# Nanobody variants against Legionella YbgC

The target, the acyl-CoA thioester hydrolase YbgC from Legionella: MTNLHHFNLRVYTEDTDMMGIVYHANYLHFFERARTEMIRASGLSLSKLATYDCHFAIHNVKLRYLAPARLDDLLTVVSKITEQTSCSFTFEQILYNQDSKQLCHGLIQVVTIDGRMKPKRIPKNLFEVEV

The starting nanobody (VHH): QVQLQESGGGLVQPGGSLRLSCAASGFDIRKSFMSWVRQAPGEGREWVSSISGIDDFIYYADSVKGRFTIARDNVKNTLYLLMDSLKSDDTAVYYCAKWDPTFYSPGGYKYWGQGTQVTVSS

The site spans several target strands and their neighbouring loops. Binder Phe33 (CDR1) and Tyr59 (CDR2) cover a largely hydrophobic patch formed by target Leu4, Val78 and Tyr96. To one side, CDR3 places Trp99 against target His6, Asn8 and Thr76; nearby, CDR1 and CDR2 meet the target's polar Asp99–Gln102 loop.

Numbering runs sequentially along each chain, not by an antibody scheme. All structures and binding effects here are computed, and none has been measured.

## 1. Pro106Ser

Pro106Ser is predicted to be harmful. The CDR3 proline has no lasting contact with the target, and the variant cannot be placed reliably, so contacts offer no explanation. The ring may help shape the loop.

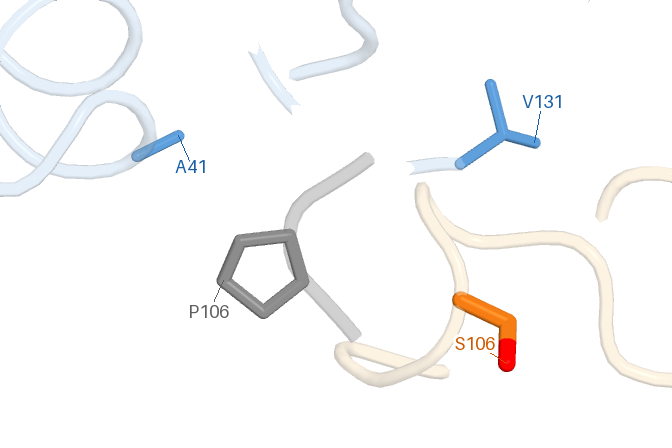
Pro106Ser laid onto the template's pose, with the old side chain gray, the new one orange, and target Ala41 and Val131 blue. These views use one predicted model apiece and draw its polar contacts as dashes; the discussion ignores those that don't recur across predictions.

## 2. Tyr59Phe

With Tyr59Phe, computed binding drops sharply. The tyrosine rests on target Leu4 and Val78 and hydrogen-bonds to target Tyr96. Phenylalanine lacks only the hydroxyl, yet no convincing complex remains, suggesting that this bond helps seat CDR2.

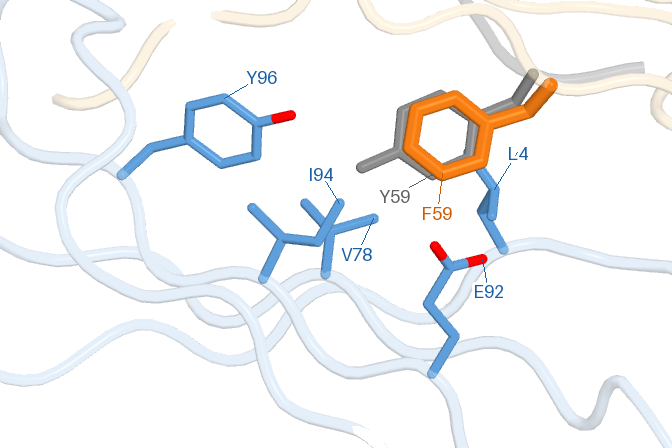
Tyr59Phe with target Leu4, Val78 and Tyr96.

## 3. Pro101Gln

Pro101Gln makes the nanobody far more likely to bind, by the model. Proline touches target Leu74 and makes a backbone hydrogen bond to target Asn8. Glutamine lies against both, and bonds to target Thr76 and the Leu74 backbone; its longer reach and amide probably suit these polar groups.

Elsewhere, binder Gly53 replaces Lys31 as the partner of target Ser100, binder Ile54 reaches target Lys101, and binder Trp47 loses its bond to target Asn3. This variant becomes the template.

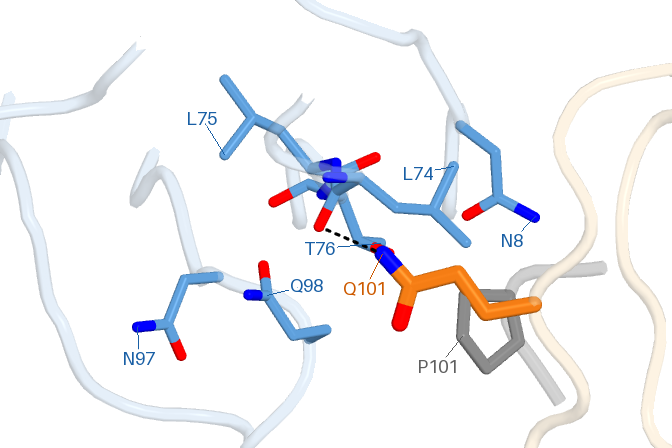
Pro101Gln with target Asn8, Leu74 and Thr76.

## 4. Ser32Tyr, Ser52Pro, Asp100Arg, Tyr109Leu

Together, Ser32Tyr, Ser52Pro, Asp100Arg and Tyr109Leu are predicted to be very harmful. In the template, Ser52 meets target Tyr96 and Tyr109 meets target His6 and Val131, while the other two only graze the surface. Proline might distort CDR2, but with four changes and no reliable pose, the cause stays open.

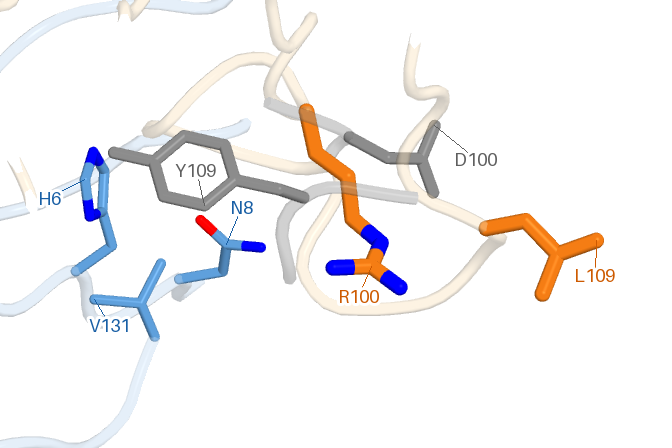
Asp100Arg and Tyr109Leu laid onto the template's pose, with target His6, Asn8 and Val131.

## 5. Phe33Leu, Ser105Asn

Computed binding falls steeply with Phe33Leu and Ser105Asn. Binder Phe33 spans target Leu4, His6, Val78 and Tyr96, whereas leucine reaches only Thr76 and Tyr96. Binder Asn105 gains a contact with target Phe7. Losing the ring's broad coverage is a plausible cause, though neither substitution is tested alone.

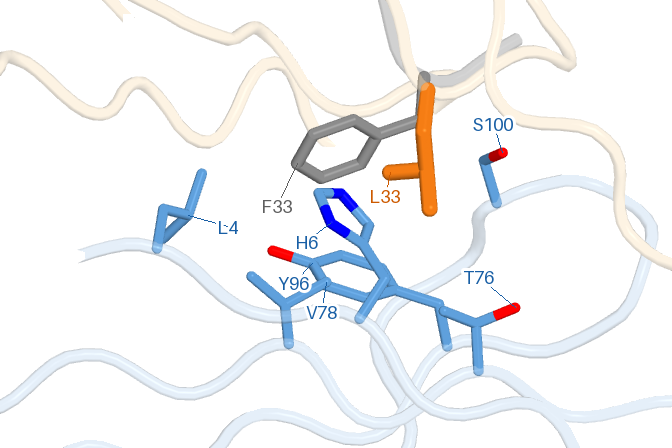
Phe33Leu with target Leu4, His6, Thr76, Val78 and Tyr96.

## 6. Ile54Asn

The Ile54Asn variant is less likely to bind, by the model. Isoleucine leans on target Asp99 and Lys101; asparagine instead bonds to the Asp99 backbone. That apparently fails to repay the lost packing, especially as binder Gly53 releases target Ser100 and binder Trp99 leaves target Asn8.

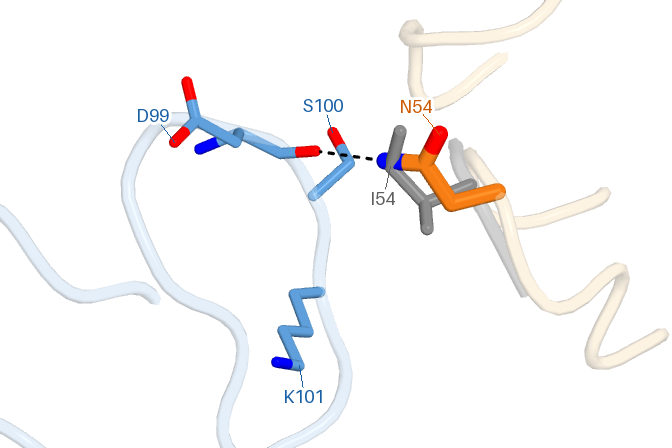
Ile54Asn with target Asp99, Ser100 and Lys101.

## 7. Gly53Phe, Ser105Gly

Pairing Gly53Phe with Ser105Gly sends computed binding far down, and the pose becomes uncertain. Binder Gly53 bonds through its backbone to target Ser100, while binder Ser105 has no regular partner. A phenyl ring may not fit so near the target loop, although the effects cannot be separated.

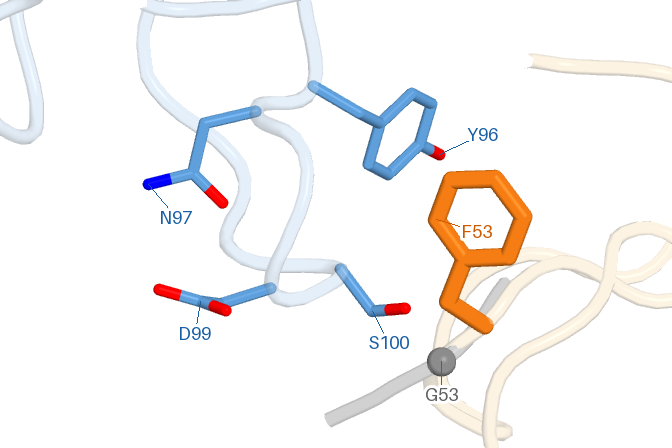
Gly53Phe with target Tyr96, Asp99 and Ser100.

## 8. Ser32Leu, Tyr59Leu, Trp99Gln, Gln101Met

The combination of Ser32Leu, Tyr59Leu, Trp99Gln and Gln101Met is predicted to do great harm. It replaces three hydrogen-bonding residues: binder Tyr59 (to target Tyr96), Trp99 (to target Asn8) and Gln101 (to target Leu74 and Thr76). Two aromatic rings go with them, and any of these losses could explain why no dependable complex emerges.

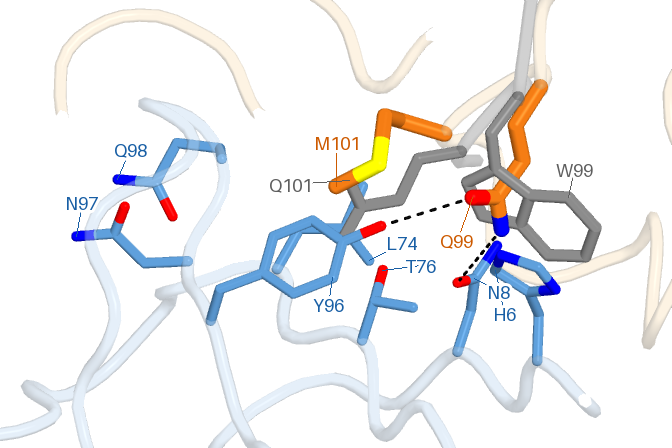
Gln101Met and Trp99Gln with target His6, Asn8, Leu74 and Thr76.

## 9. Lys31Asn

Lys31Asn lowers computed binding. The long, positive lysine lies against target Asp99, a natural partner, whereas the shorter, neutral asparagine only brushes target Ser100. Binder Ile54 also loses target Lys101, and binder Trp99 its bond to target Asn8, so the cost may extend beyond CDR1.

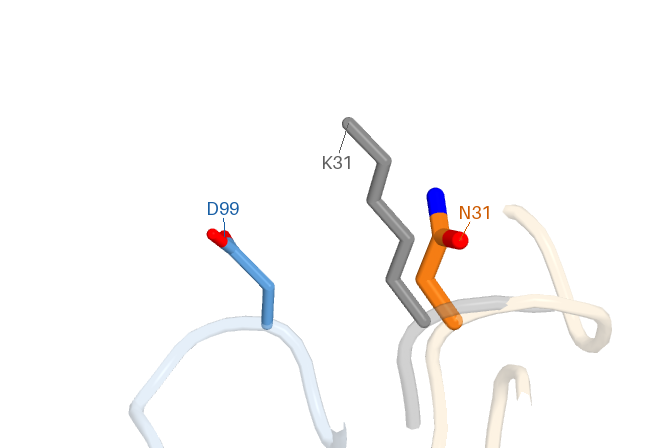
Lys31Asn with target Asp99.

## 10. Phe57Ile, Phe103Val

Phe57Ile with Phe103Val is predicted to be helpful. Position 57 moves from target Ile94 to Gln102, and binder Val103 makes a backbone hydrogen bond to target Asn8 where phenylalanine had no stable contact. Binder Tyr60 gains a backbone bond to target Lys80, though binder Phe33 and Trp47 lose target Leu4 and Lys80, respectively.

Smaller side chains may let the backbone approach more closely, but the credit belongs to the pair. Both enter the template.

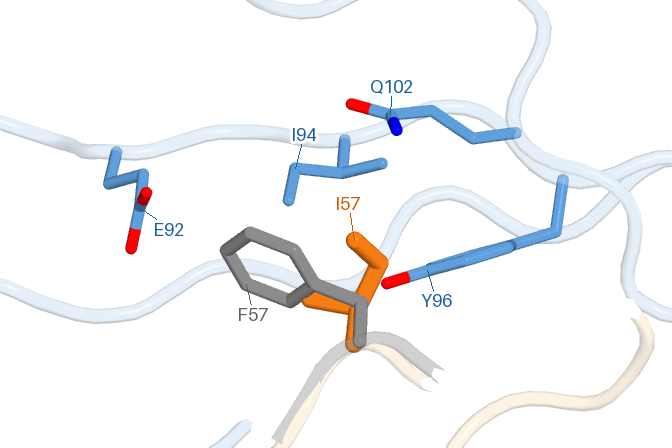
Phe57Ile with target Ile94 and Gln102.

## 11. Ser50Pro, Ile54Leu, Ile57Val, Ser105Thr

With Ser50Pro, Ile54Leu, Ile57Val and Ser105Thr, the model finds binding much less likely. Template Ile54 and Ile57 contact target Lys101 and Gln102, and template Ser50 skims target Leu4. The variant has no trustworthy pose. Proline, which removes a backbone NH, is the least conservative change, but only a suspect.

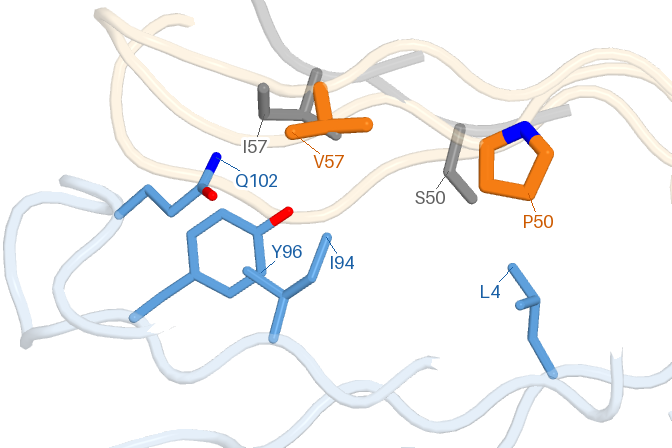
Ile57Val and Ser50Pro with target Leu4, Ile94, Tyr96 and Gln102.

## 12. Ser52Ile

Ser52Ile is predicted to be strongly harmful. Isoleucine keeps serine's contact with target Tyr96 and adds Val78, but its neighbours rearrange. Binder Gly53 and Ile54 lose target Ser100 and Lys101, and binder Lys31 shifts from target Asp99 to Ser100. Although binder Phe33 also gains contacts, the extra bulk seems to lever CDR2 off the target loop.

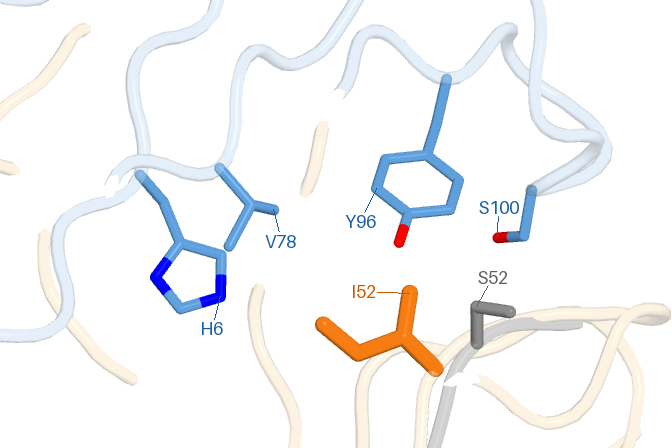
Ser52Ile with target Val78, Tyr96 and Ser100.

## 13. Gln101Pro, Ser105Gly, Gly108Gln, Lys110Tyr

Computed binding goes up with Gln101Pro, Ser105Gly, Gly108Gln and Lys110Tyr. The restored proline touches only target Gln98, giving up glutamine's bonds to target Leu74, Thr76 and Asn97. Binder Tyr110, unlike the lysine, both contacts and hydrogen-bonds to target His6, which binder Tyr109 vacates. Binder Gly105 stays free, and Gln108 scarcely reaches target Glu130.

Binder Phe33 and Trp47 also regain target Leu4 and Lys80. These contacts and the new tyrosine may outweigh the lost bonds, but no substitution is isolated. All four pass into the template.

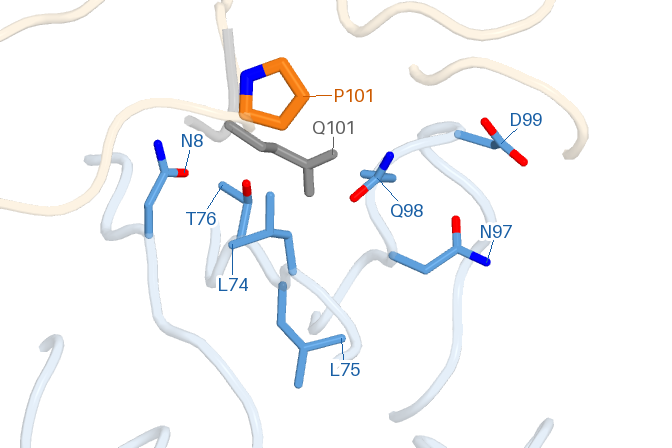
Gln101Pro with target Leu74, Thr76, Asn97 and Gln98.

## 14. Ser52Thr, Asp55Ser, Thr102Val, Val103Asn

Ser52Thr, Asp55Ser, Thr102Val and Val103Asn together cut computed binding severely. Template Ser52 sits on target Tyr96, while template Asp55 and Val103 bond to target Gln102 and Asn8. The variant's placement is uncertain. Crowding by a branched residue at 52 would echo Ser52Ile, but the other changes could contribute.

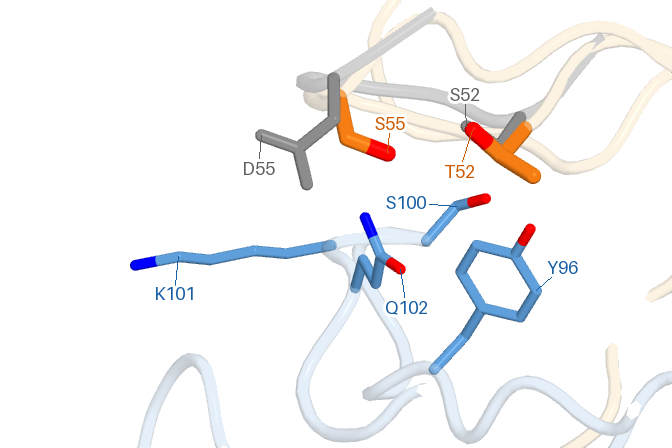
Ser52Thr and Asp55Ser laid onto the template's pose, with target Tyr96, Lys101 and Gln102.

## 15. Lys31Tyr, Asp100Asn

A variant carrying Lys31Tyr and Asp100Asn is far less likely to bind, by the model. Template Lys31 contacts target Asp99, and the backbone of template Asp100 now bonds to target Asn8. No clear pose results. Losing the lysine may hurt, as with Lys31Asn, though CDR3 could also be disturbed.

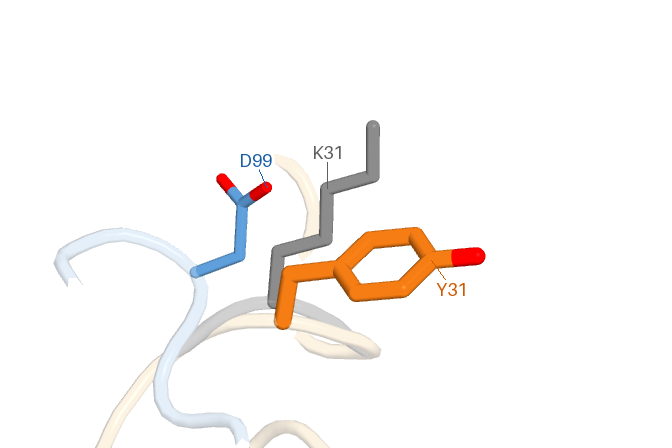
Lys31Tyr laid onto the template's pose, with target Asp99.

## 16. Tyr59Phe, Pro101Phe, Val103Asn, Tyr109Phe

The predicted harm from Tyr59Phe, Pro101Phe, Val103Asn and Tyr109Phe is large, with no well-defined complex. Removing the hydroxyl that bonds to target Tyr96 may suffice, as in variant 2. Binder positions 101 and 103, which meet target Gln98 and Asn8, may add to the cost.

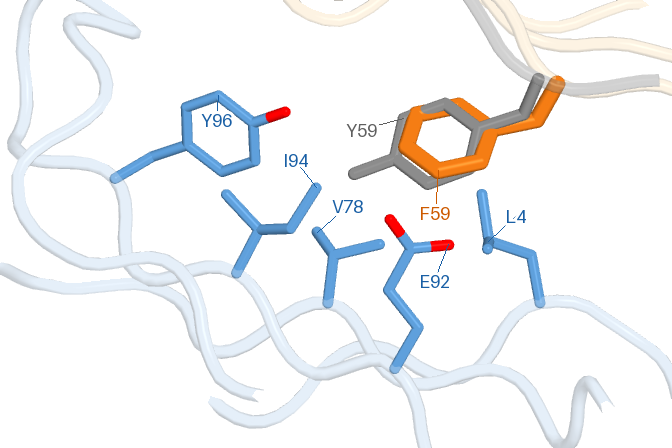
Tyr59Phe with target Leu4, Val78, Ile94 and Tyr96.

## 17. Arg30Ser, Trp99Tyr, Pro101Gln, Tyr104Asp

With Arg30Ser, Trp99Tyr, Pro101Gln and Tyr104Asp, computed binding goes down greatly. Binder Tyr99 keeps tryptophan's packing and its bond to target Asn8, but not the one to target Thr76. Binder Gln101 bonds to target Thr76 and Asn97, and position 104 moves from target Leu9 to Leu74. Position 30 loses a marginal contact, and binder Arg45 leaves target Val131. So much survives that contacts explain the size of the drop poorly.

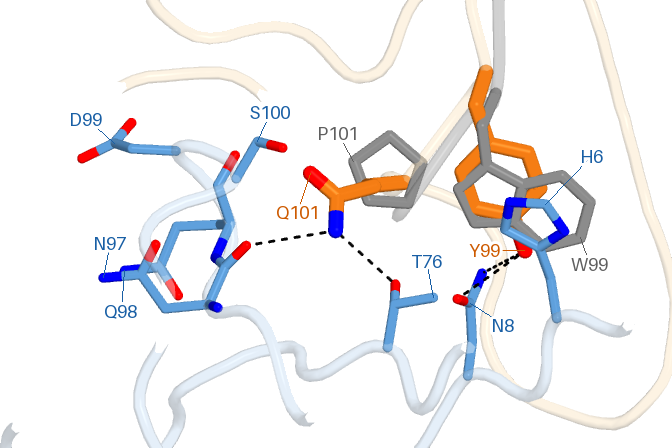
Trp99Tyr and Pro101Gln with target His6, Asn8, Thr76 and Asn97.

## The best design and what the target favors

Variant 13 ranks highest and is far more likely to bind than the start, by the model. It carries Phe57Ile, Phe103Val, Ser105Gly, Gly108Gln and Lys110Tyr, and its interface is predicted with confidence.

Its sequence: QVQLQESGGGLVQPGGSLRLSCAASGFDIRKSFMSWVRQAPGEGREWVSSISGIDDIIYYADSVKGRFTIARDNVKNTLYLLMDSLKSDDTAVYYCAKWDPTVYGPGQYYYWGQGTQVTVSS

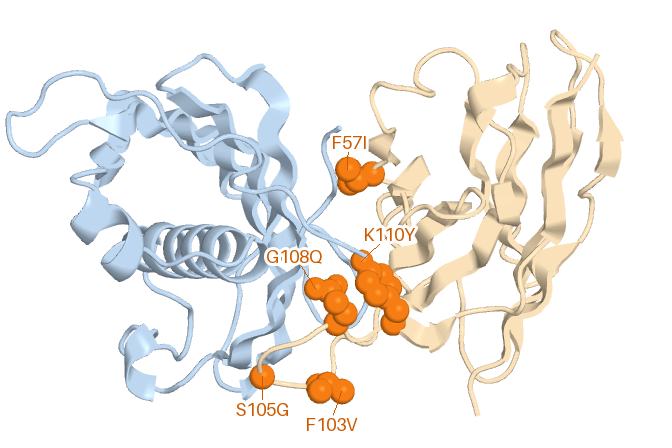
The final complex, with the target pale blue, the binder pale orange and side chains that differ from the start as orange spheres.

The predictions favor aromatic cover for target Leu4, Val78 and Tyr96, supplied by binder Phe33 and by Tyr59 with its hydroxyl intact. Beside the target's Asp99–Gln102 loop, they favor a long, positive Lys31, a hydrophobic Ile54, and small residues at binder positions 52 and probably 53.

Along target His6, Asn8 and Thr76, the preferred CDR3 offers hydrogen-bonding aromatics, Trp99 and Tyr110, plus backbone bonds from positions 100 and 103. Support for these, as for Phe33 and the Ile57–Val103 pair, comes only from combined substitutions. Position 101 needs judging in context: glutamine alone is predicted to help greatly, yet the best design has proline.

The predictions argue against adding bulk at 52, removing the Tyr59 hydroxyl, putting asparagine at 31 or 54, and exchanging Pro106 for serine.